# Nanobody variants against a clostridial phospholipase/carboxylesterase/thioesterase domain protein

The target was a phospholipase/carboxylesterase/thioesterase domain-containing protein from an unclassified Clostridium.

Target sequence: MNPLISRNDIKECYNLILEEYPIDEEWVIIGGFSGGAITALDITFANVIPIKGFIAIGPDFTESFTKVNVKLAAERGVRGIFMEGEIIMPLEEQEEMIKVFEEVDLPYEFYVNKGIGHAIPQDLSDKLNKALSFICNC

Starting nanobody, numbered sequentially along the chain: QVQLVESGGGLVQAGGSLRLSCAASRSDFILKSMGWYRQAPGKQRELVADILKFGTTKYADSVKGRFTIARDNAKNTAYLQMNSLKPEDTAVYYCNARLSGYYGPPLWGQGTQVTVSS

The predicted pose of the binder on its target:
Amino acid sequence: MNPLISRNDIKECYNLILEEYPIDEEWVIIGGFSGGAITALDITFANVIPIKGFIAIGPDFTESFTKVNVKLAAERGVRGIFMEGEIIMPLEEQEEMIKVFEEVDLPYEFYVNKGIGHAIPQDLSDKLNKALSFICNC
Amino acid sequence: QVQLVESGGGLVQAGGSLRLSCAASRSDFILKSMGWYRQAPGKQRELVADILKFGTTKYADSVKGRFTIARDNAKNTAYLQMNSLKPEDTAVYYCNARLSGYYGPPLWGQGTQVTVSS
């Protein structure tokens, strides 16, 4: 997936929305599953549009996922949720993401979706409610 | 298409050293892991060493303290320094890598023979 195409599309869409609606730019949340989760992390850590929080279901590493960029996101107040299925093994990459978040003090929660692989969990609605409460910090 | 290009194998006397290299044919892909497996005749392929994007390593017990894995993320290249080689290290060594965002089978190199003589 070419991140420059996705970044340009997301930025253009965001700018069009700003032209038509009174958006609170301090409370924009981005989320996705699989390829969408990768894009959500990339938009966040490349700072393509202002993001308050991310919800990444089954993400993987992006070019923009660097210690410097994650630290800058933490300094902007970004909070995040990511999750992955229990059956997908190994989880070592998720542990490496966690290490980076903890090293730079980016607030996060990681959910393990029991009994499934790389898939959307059946209890997504409950998990999204928890994720939004965490990102909102309210 | 990303291909893995291996080098550095050969014949060495016991106690000697070799350095294996594995380079991805392109540097614009993210390899979330790189490493080596080895297979001796009549045996199953076994993990030798693995290294993740941010430097987390794993080693087979039989090579700990003798082998060191490192990677250069800018070049998508991994290196295996093999010291204090023993005849039991004799095997075909296969480079292995997993691409970010790809859930199919990992990439494998063609393999390189390492032979350690007594």
């Amino acid at each position: 997936m070419n991140p420059l195409i996705s970044r340009n599309d997301i930025k253009e869409c965001y700018n069009l929305i700003l032209e038509e609606y009174p958006i609170d730019e301090e409370w924009v949340i981005i989320g996705g599953f699989s390829g969408g989760a990768i894009t959500a992390l990339d938009i966040t850590f490349a700072n393509v549009i202002p993001i308050k929080g991310f919800i990444a279901i089954g993400p993987d590493f992006t070019e923009s996922f660097t210690k410097v960029n994650v630290k800058l996101a933490a300094e902007r107040g970004v909070r995040g949720i990511f999750m992955e299925g229990e059956i997908i093994m190994p989880l070592e990459e998720q542990e490496e993401m966690i290490k980076v978040f903890e090293e730079v003090d980016l607030p996060y929660e990681f959910y393990v979706n029991k009994g499934i692989g790389h898939a959307i969990p059946q209890d997504l609605s409950d998990k999204l409610n928890k994720a939004l409460s965490f990102i909102c910090n309210c | 298409q990303v291909q893995l290009v291996e080098s550095g194998g050969g014949l060495v006397q016991a106690g000697g050293s070799l350095r294996l290299s594995c380079a991805a044919s392109r540097s614009d892909f993210i390899l979330k892991s790189m490493g080596w497996y080895r297979q001796a005749p009549g045996k199953q392929r076994e993990l030798v060493a693995d290294i993740l994007k941010f430097g987390t390593t794993k080693y087979a017990d039989s090579v700990k303290g003798r082998f060191t894995i490192a990677r250069d993320n800018a070049k998508n290249t991994a290196y295996l320094q093999m010291n204090s080689l023993k005849p039991e290290d004799t095997a075909v060594y296969y480079c292995n890598a997993r691409l970010s965002g790809y859930y199919g089978p990992p990439l494998w190199g063609q393999g390189t023979q390492v032979t350690v003589s007594s």

All structures and outcomes below were predicted by modelling, and none was measured experimentally.

## Round 1: S100R and Y103I

In the binder's CDR3, S100 hydrogen-bonded to target D60 and the F61 backbone, while Y103 lay against target I88 and H118. Replacing both caused a large predicted loss relative to the starting design. The variant had no reliable placement, possibly because arginine crowded the space serine had occupied.

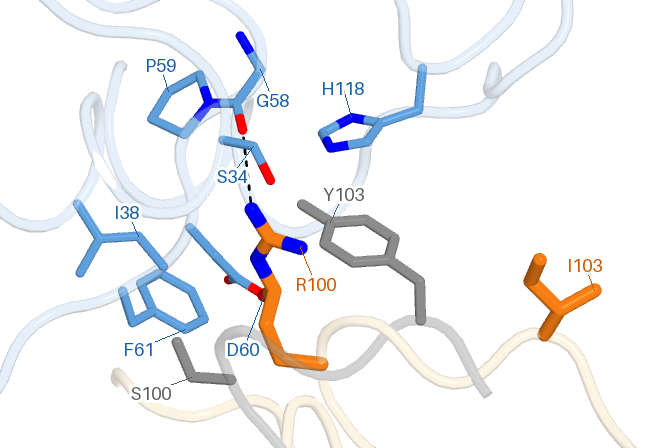
S100R and Y103I near target D60, F61 and H118, with old side chains gray, new ones orange and target residues blue. These views use one predicted model apiece and draw its polar contacts as dashes; the text follows the consensus of the predictions, so the two can differ.

## Round 2: I30A and F54Y

I30 in CDR1 rested on target F61, T62 and E63; F54 in CDR2 contacted target F61, F65, K67, E96 and V100. The pair was predicted to be severely damaging, and no dependable complex emerged. Alanine offers less packing surface, and tyrosine's hydroxyl may suit the partly nonpolar site poorly.

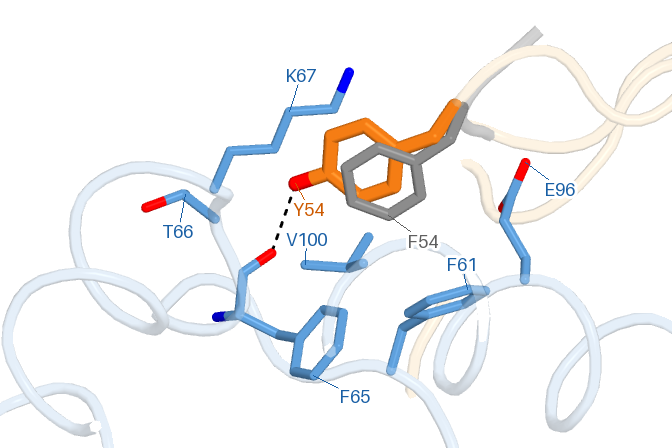
F54Y with target F61, F65, K67, E96 and V100.

## Round 3: L52V, G101P and Y103R

L52 in CDR2 lay against target E92 and E96, the G101 backbone hydrogen-bonded to target D60, and Y103 met target I88 and H118. The modelled interaction became much weaker, with an uncertain orientation. Proline lacks an amide hydrogen and restricts the backbone, which could have disrupted the D60 bond.

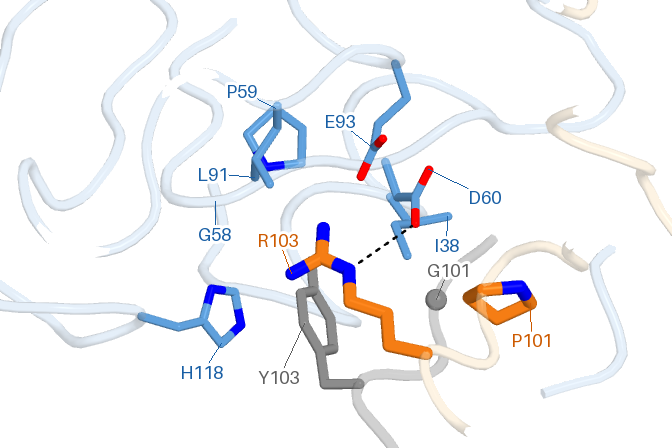
Y103R and G101P with target D60, E93 and H118.

## Round 4: K53F, S100P and G101Y

K53 in CDR2 touched target F61 and made a backbone hydrogen bond to target E96; S100 and G101 both bonded to target D60. The variant was predicted to bind far worse and could not be placed confidently. Removing serine's hydroxyl and glycine's flexibility may have distorted CDR3.

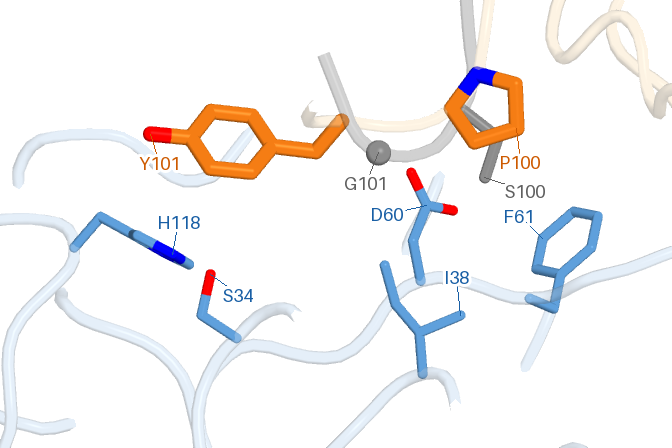
G101Y and S100P with target D60, F61 and H118.

## Round 5: I30M, L99K and G101E

I30 contacted target F61 through E63, L99 in CDR3 only grazed target D60, and G101 bonded to that aspartate. These changes were computed to be highly unfavorable. No trustworthy contacts were available, although glutamate beside D60 might be repelled.

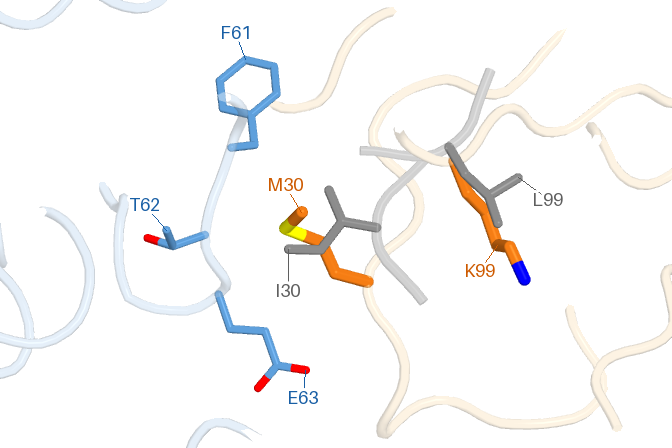
I30M and L99K with target F61, T62 and E63.

## Round 6: L52G and Y103W

L52 had leaned on target E92 and E96, and Y103 on target I88 and H118. Together the changes were predicted to be advantageous, and the variant became the running best. G52 hardly reached the glutamates, while W103 lay against H118. The broader indole ring may have fitted better, but the contacts did not explain the gain.

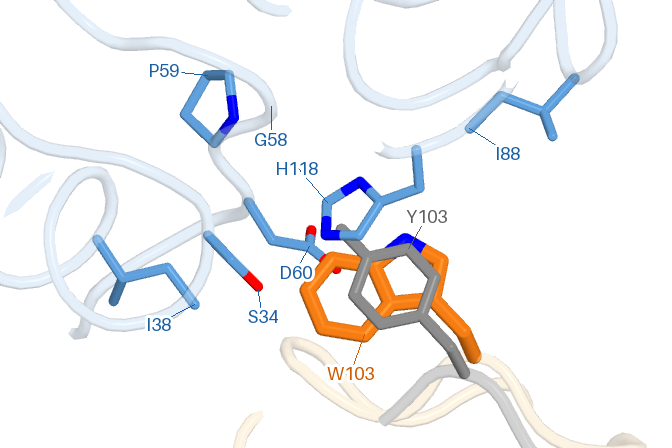
Y103W with target D60, I88 and H118.

## Round 7: T56N and S100D

T56 in CDR2 bonded to target E96 through both backbone and side chain, and S100 bonded to target D60 and F61. Against the new running best, the predicted loss was large, and the binding arrangement was unresolved. Aspartate at 100 could have exchanged a hydrogen bond for repulsion from D60.

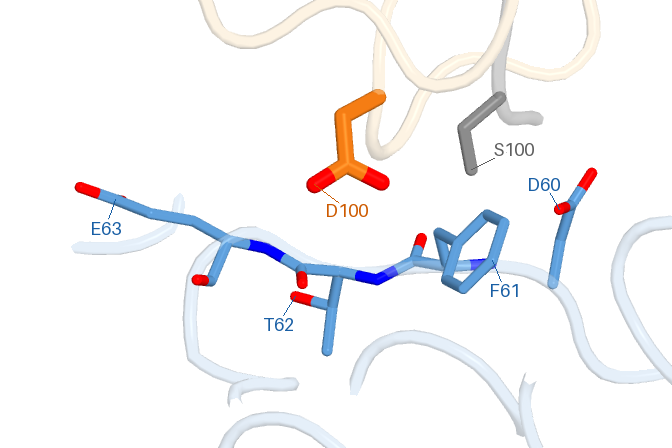
S100D with target D60, F61, T62 and E63.

## Round 8: L99F and S100K

L99 brushed target D60, while S100 hydrogen-bonded to it and to the target F61 backbone. The variant was predicted to bind much worse, without a credible pose. Despite its complementary charge, lysine may have been too long here, and phenylalanine added further bulk.

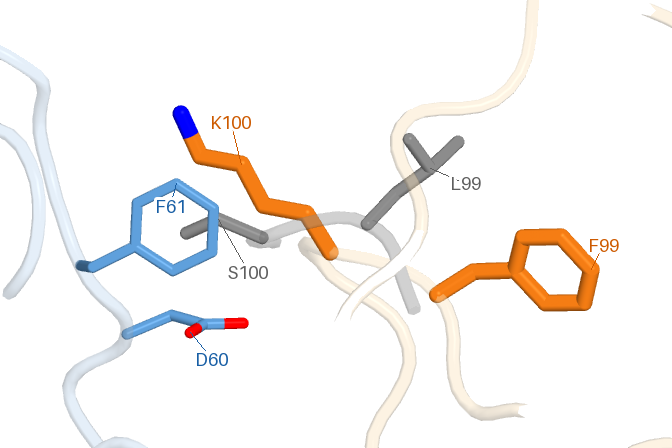
S100K and L99F with target D60 and F61.

## Round 9: T56H and R98H

T56 hydrogen-bonded to target E96, and R98 in CDR3 formed a salt bridge with target E93. The modelled interaction got weaker. H56 still bonded to E96 and reached target K99, and binder K58 gained a salt bridge with target E92. However, H98 made no stable contact and binder G55 lost its E96 bond. Shorter and mostly neutral, histidine was probably a poor substitute for arginine.

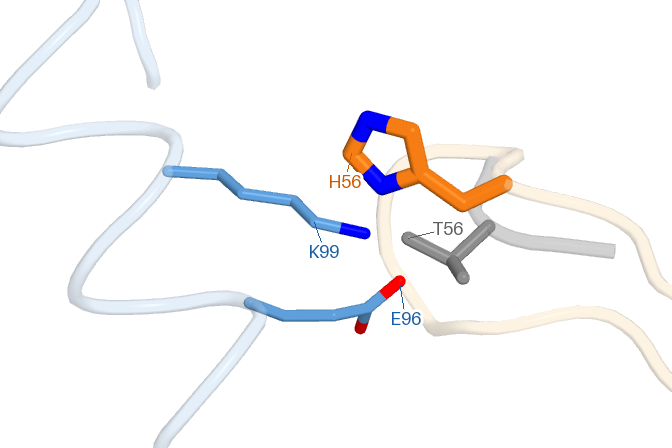
T56H with target E96 and K99.

## Round 10: F29V, K32V and G52L

In CDR1, F29 had no persistent target contact, while K32 touched target F61 and formed salt bridges with target D60 and E93. G52 barely reached target E92 and E96. The combination produced a predicted gain and became the running best.

V29 stayed off the interface, V32 rested on F61 and E93, and the restored L52 covered E92, E93 and E96. Binder R98 gained a salt bridge with D60, and K58 one with E92, while binder D50 no longer sat close to the like-charged E92. Removing lysine may have freed D60 for R98, although no change was tested alone.

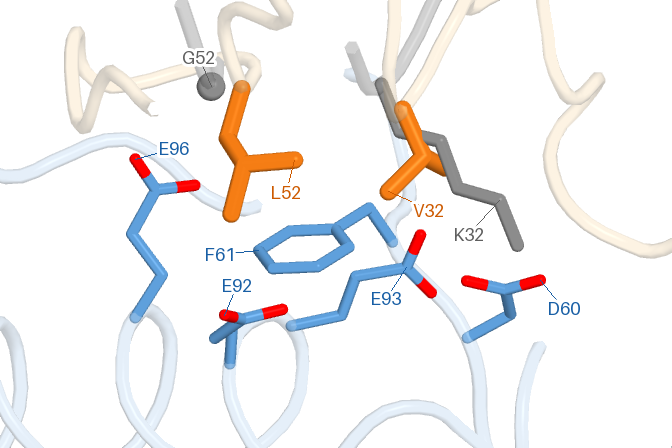
K32V and G52L with target D60, F61, E92, E93 and E96.

## Round 11: L52Q, S100R and G101S

L52 covered target E92, E93 and E96, S100 bonded to the target F61 backbone, and G101 to target D60. The outcome was computed to be strongly unfavorable, with no well-defined complex. Enlarging both small CDR3 residues may have obstructed their approach to the target.

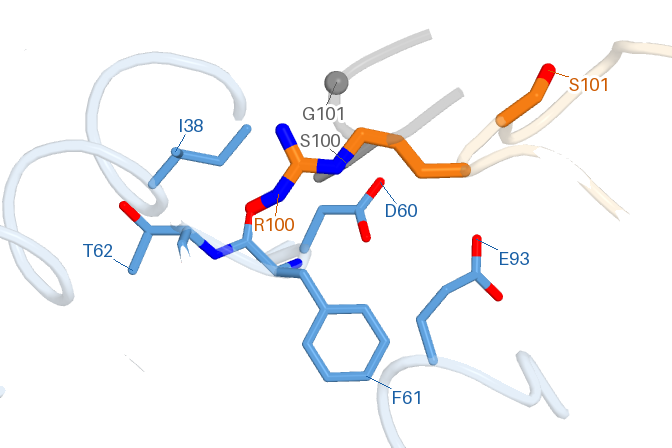
S100R and G101S with target D60, F61, T62 and E93.

## Round 12: V32K and W103Y

V32 contacted target F61 and E93, and W103 target D60 and H118. Restoring the starting residues was predicted to be very damaging. K32 regained its D60 salt bridge while binder R98 lost its own, consistent with competition between them. Y103 kept only H118, and binder D50 again approached target E92. The result supported V32 and W103 as a pair.

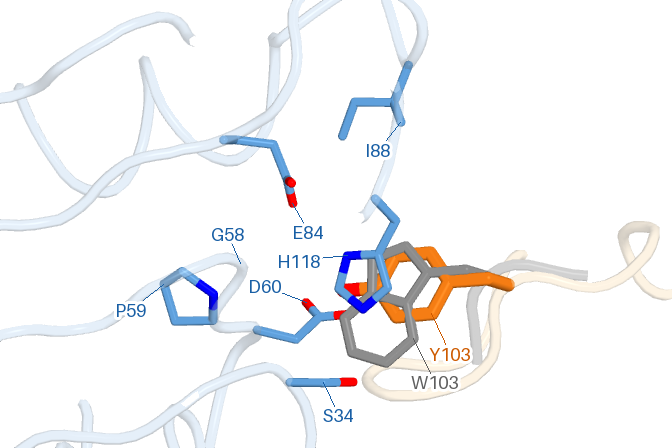
W103Y with target D60, E84, I88 and H118.

## Round 13: L52I and K53F

L52 lay across target E92, E93 and E96; K53 touched target F61 and bonded to E96 through its backbone. The modelled interaction weakened sharply. I52 lost E93, and although F53 kept F61, the backbone bonds from binder positions 53, 54 and 55 to E96 all disappeared. Binder D50 again neared E92. The altered side-chain shapes probably displaced CDR2.

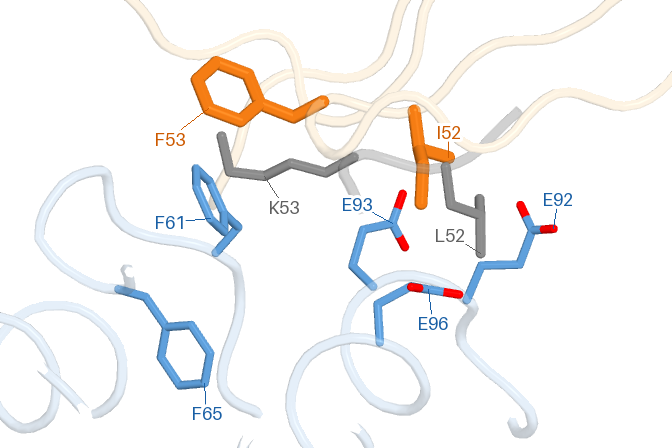
L52I and K53F with target F61, F65, E92, E93 and E96.

## Round 14: S33T and K53L

S33 in CDR1 scarcely touched target E93, while K53 contacted target F61 and E96. This variant was predicted to bind better and became the running best. T33 hydrogen-bonded to E93, and L53 preserved both the F61 packing and the backbone bond to E96. Threonine's methyl group may have oriented its hydroxyl, and leucine plausibly suited the aromatic neighbor; their contributions were not separated.

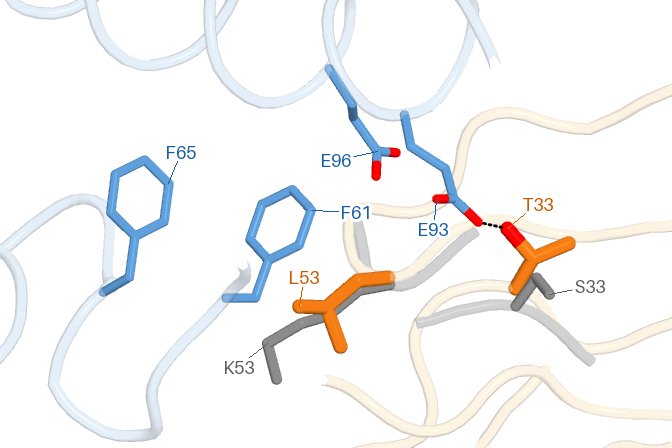
K53L and S33T with target F61, F65, E93 and E96.

## Round 15: V32R and F54I

V32 rested on target F61 and E93, and F54 spanned target F61, F65, K67, E96 and V100. A large predicted loss followed, and the model found no convincing orientation. Arginine may have competed with binder R98, as lysine seemed to, while isoleucine lacked phenylalanine's broad ring.

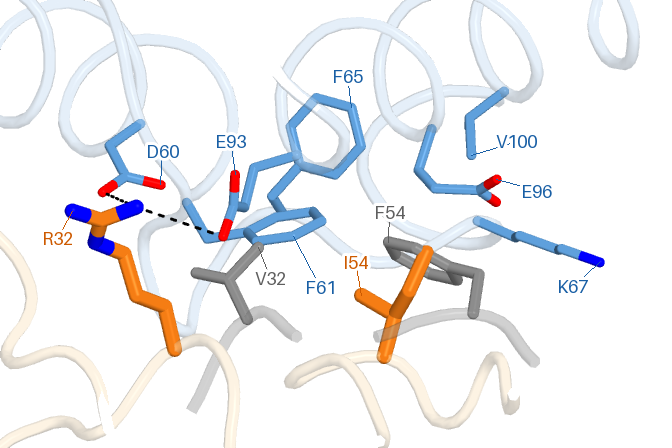
F54I and V32R with target D60, F61, F65, E96 and V100.

## Round 16: T56L, R98Q and G101I

T56 bonded to target E96, R98 bridged target D60 and E93, and G101 bonded to D60. The changes were computed to be markedly unfavorable, leaving the pose uncertain. Losing a hydroxyl, a positive charge and backbone flexibility probably undermined recognition of these acidic residues.

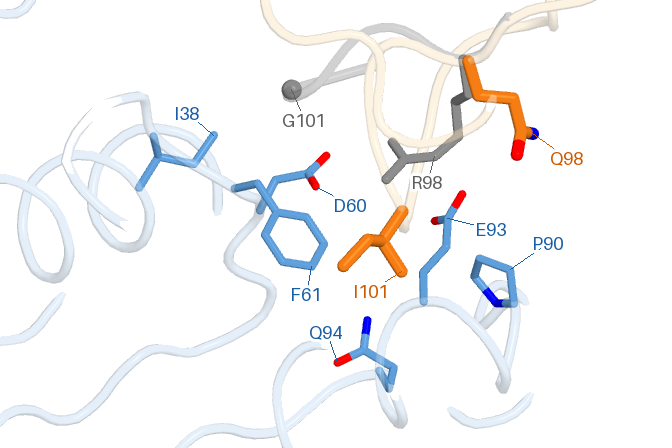
G101I and R98Q, laid onto the earlier design's pose, with target D60, F61 and E93.

## Round 17: L53A, F54S and S100V

L53 touched target F61, F54 occupied the target patch around F65 and V100, and S100 bonded to the target F61 backbone. The variant was predicted to bind far worse. A53 kept F61, but its backbone bond shifted from target E96 to E93. S54 only skimmed E96, and V100 of the binder made glancing contacts with no hydrogen bond. Binder G55 also lost E96, suggesting that CDR2 had slipped without its nonpolar anchor.

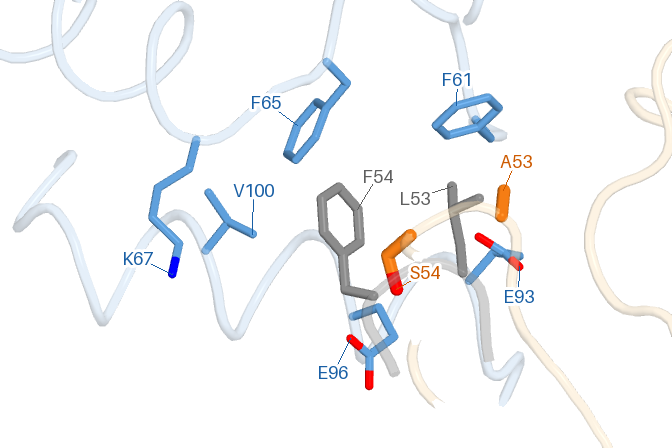
F54S and L53A with target F61, F65, E93, E96 and V100.

## Final design

The overall best came from round 14 and carried F29V, K32V, S33T, K53L and Y103W. It was predicted to bind far better than the starting design, with a confidently modelled interface.

Final sequence: QVQLVESGGGLVQAGGSLRLSCAASRSDVILVTMGWYRQAPGKQRELVADILLFGTTKYADSVKGRFTIARDNAKNTAYLQMNSLKPEDTAVYYCNARLSGYWGPPLWGQGTQVTVSS

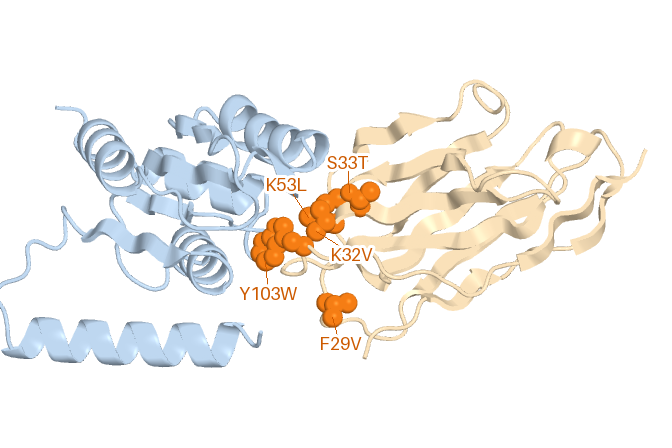
The final complex, with the target pale blue, the binder pale orange and side chains differing from the start as orange spheres.

## What the predictions favor

The predictions favored nonpolar packing around target F61, supplied by binder V32, L53 and F54. F54 also reached target F65 and V100, with binder I30 resting on target T62 and E63. At position 103 they favored tryptophan, which contacted target D60, I88 and H118 and hydrogen-bonded to target E84.

The acidic surface was best served by well-placed partners: binder R98 for target D60 and E93, T33 for E93, K58 for E92, and the T56 hydroxyl and backbone of residues 53–56 for E96. Binder L52 covered the three glutamates, while small S100 and G101 bonded to the target's D60–F61 loop.

The predictions argued against replacing binder F54, T56, R98, S100 or G101, against phenylalanine at 53, and against a positive charge at 32 in this setting. Because every round combined changes, these preferences remain inferences about individual positions.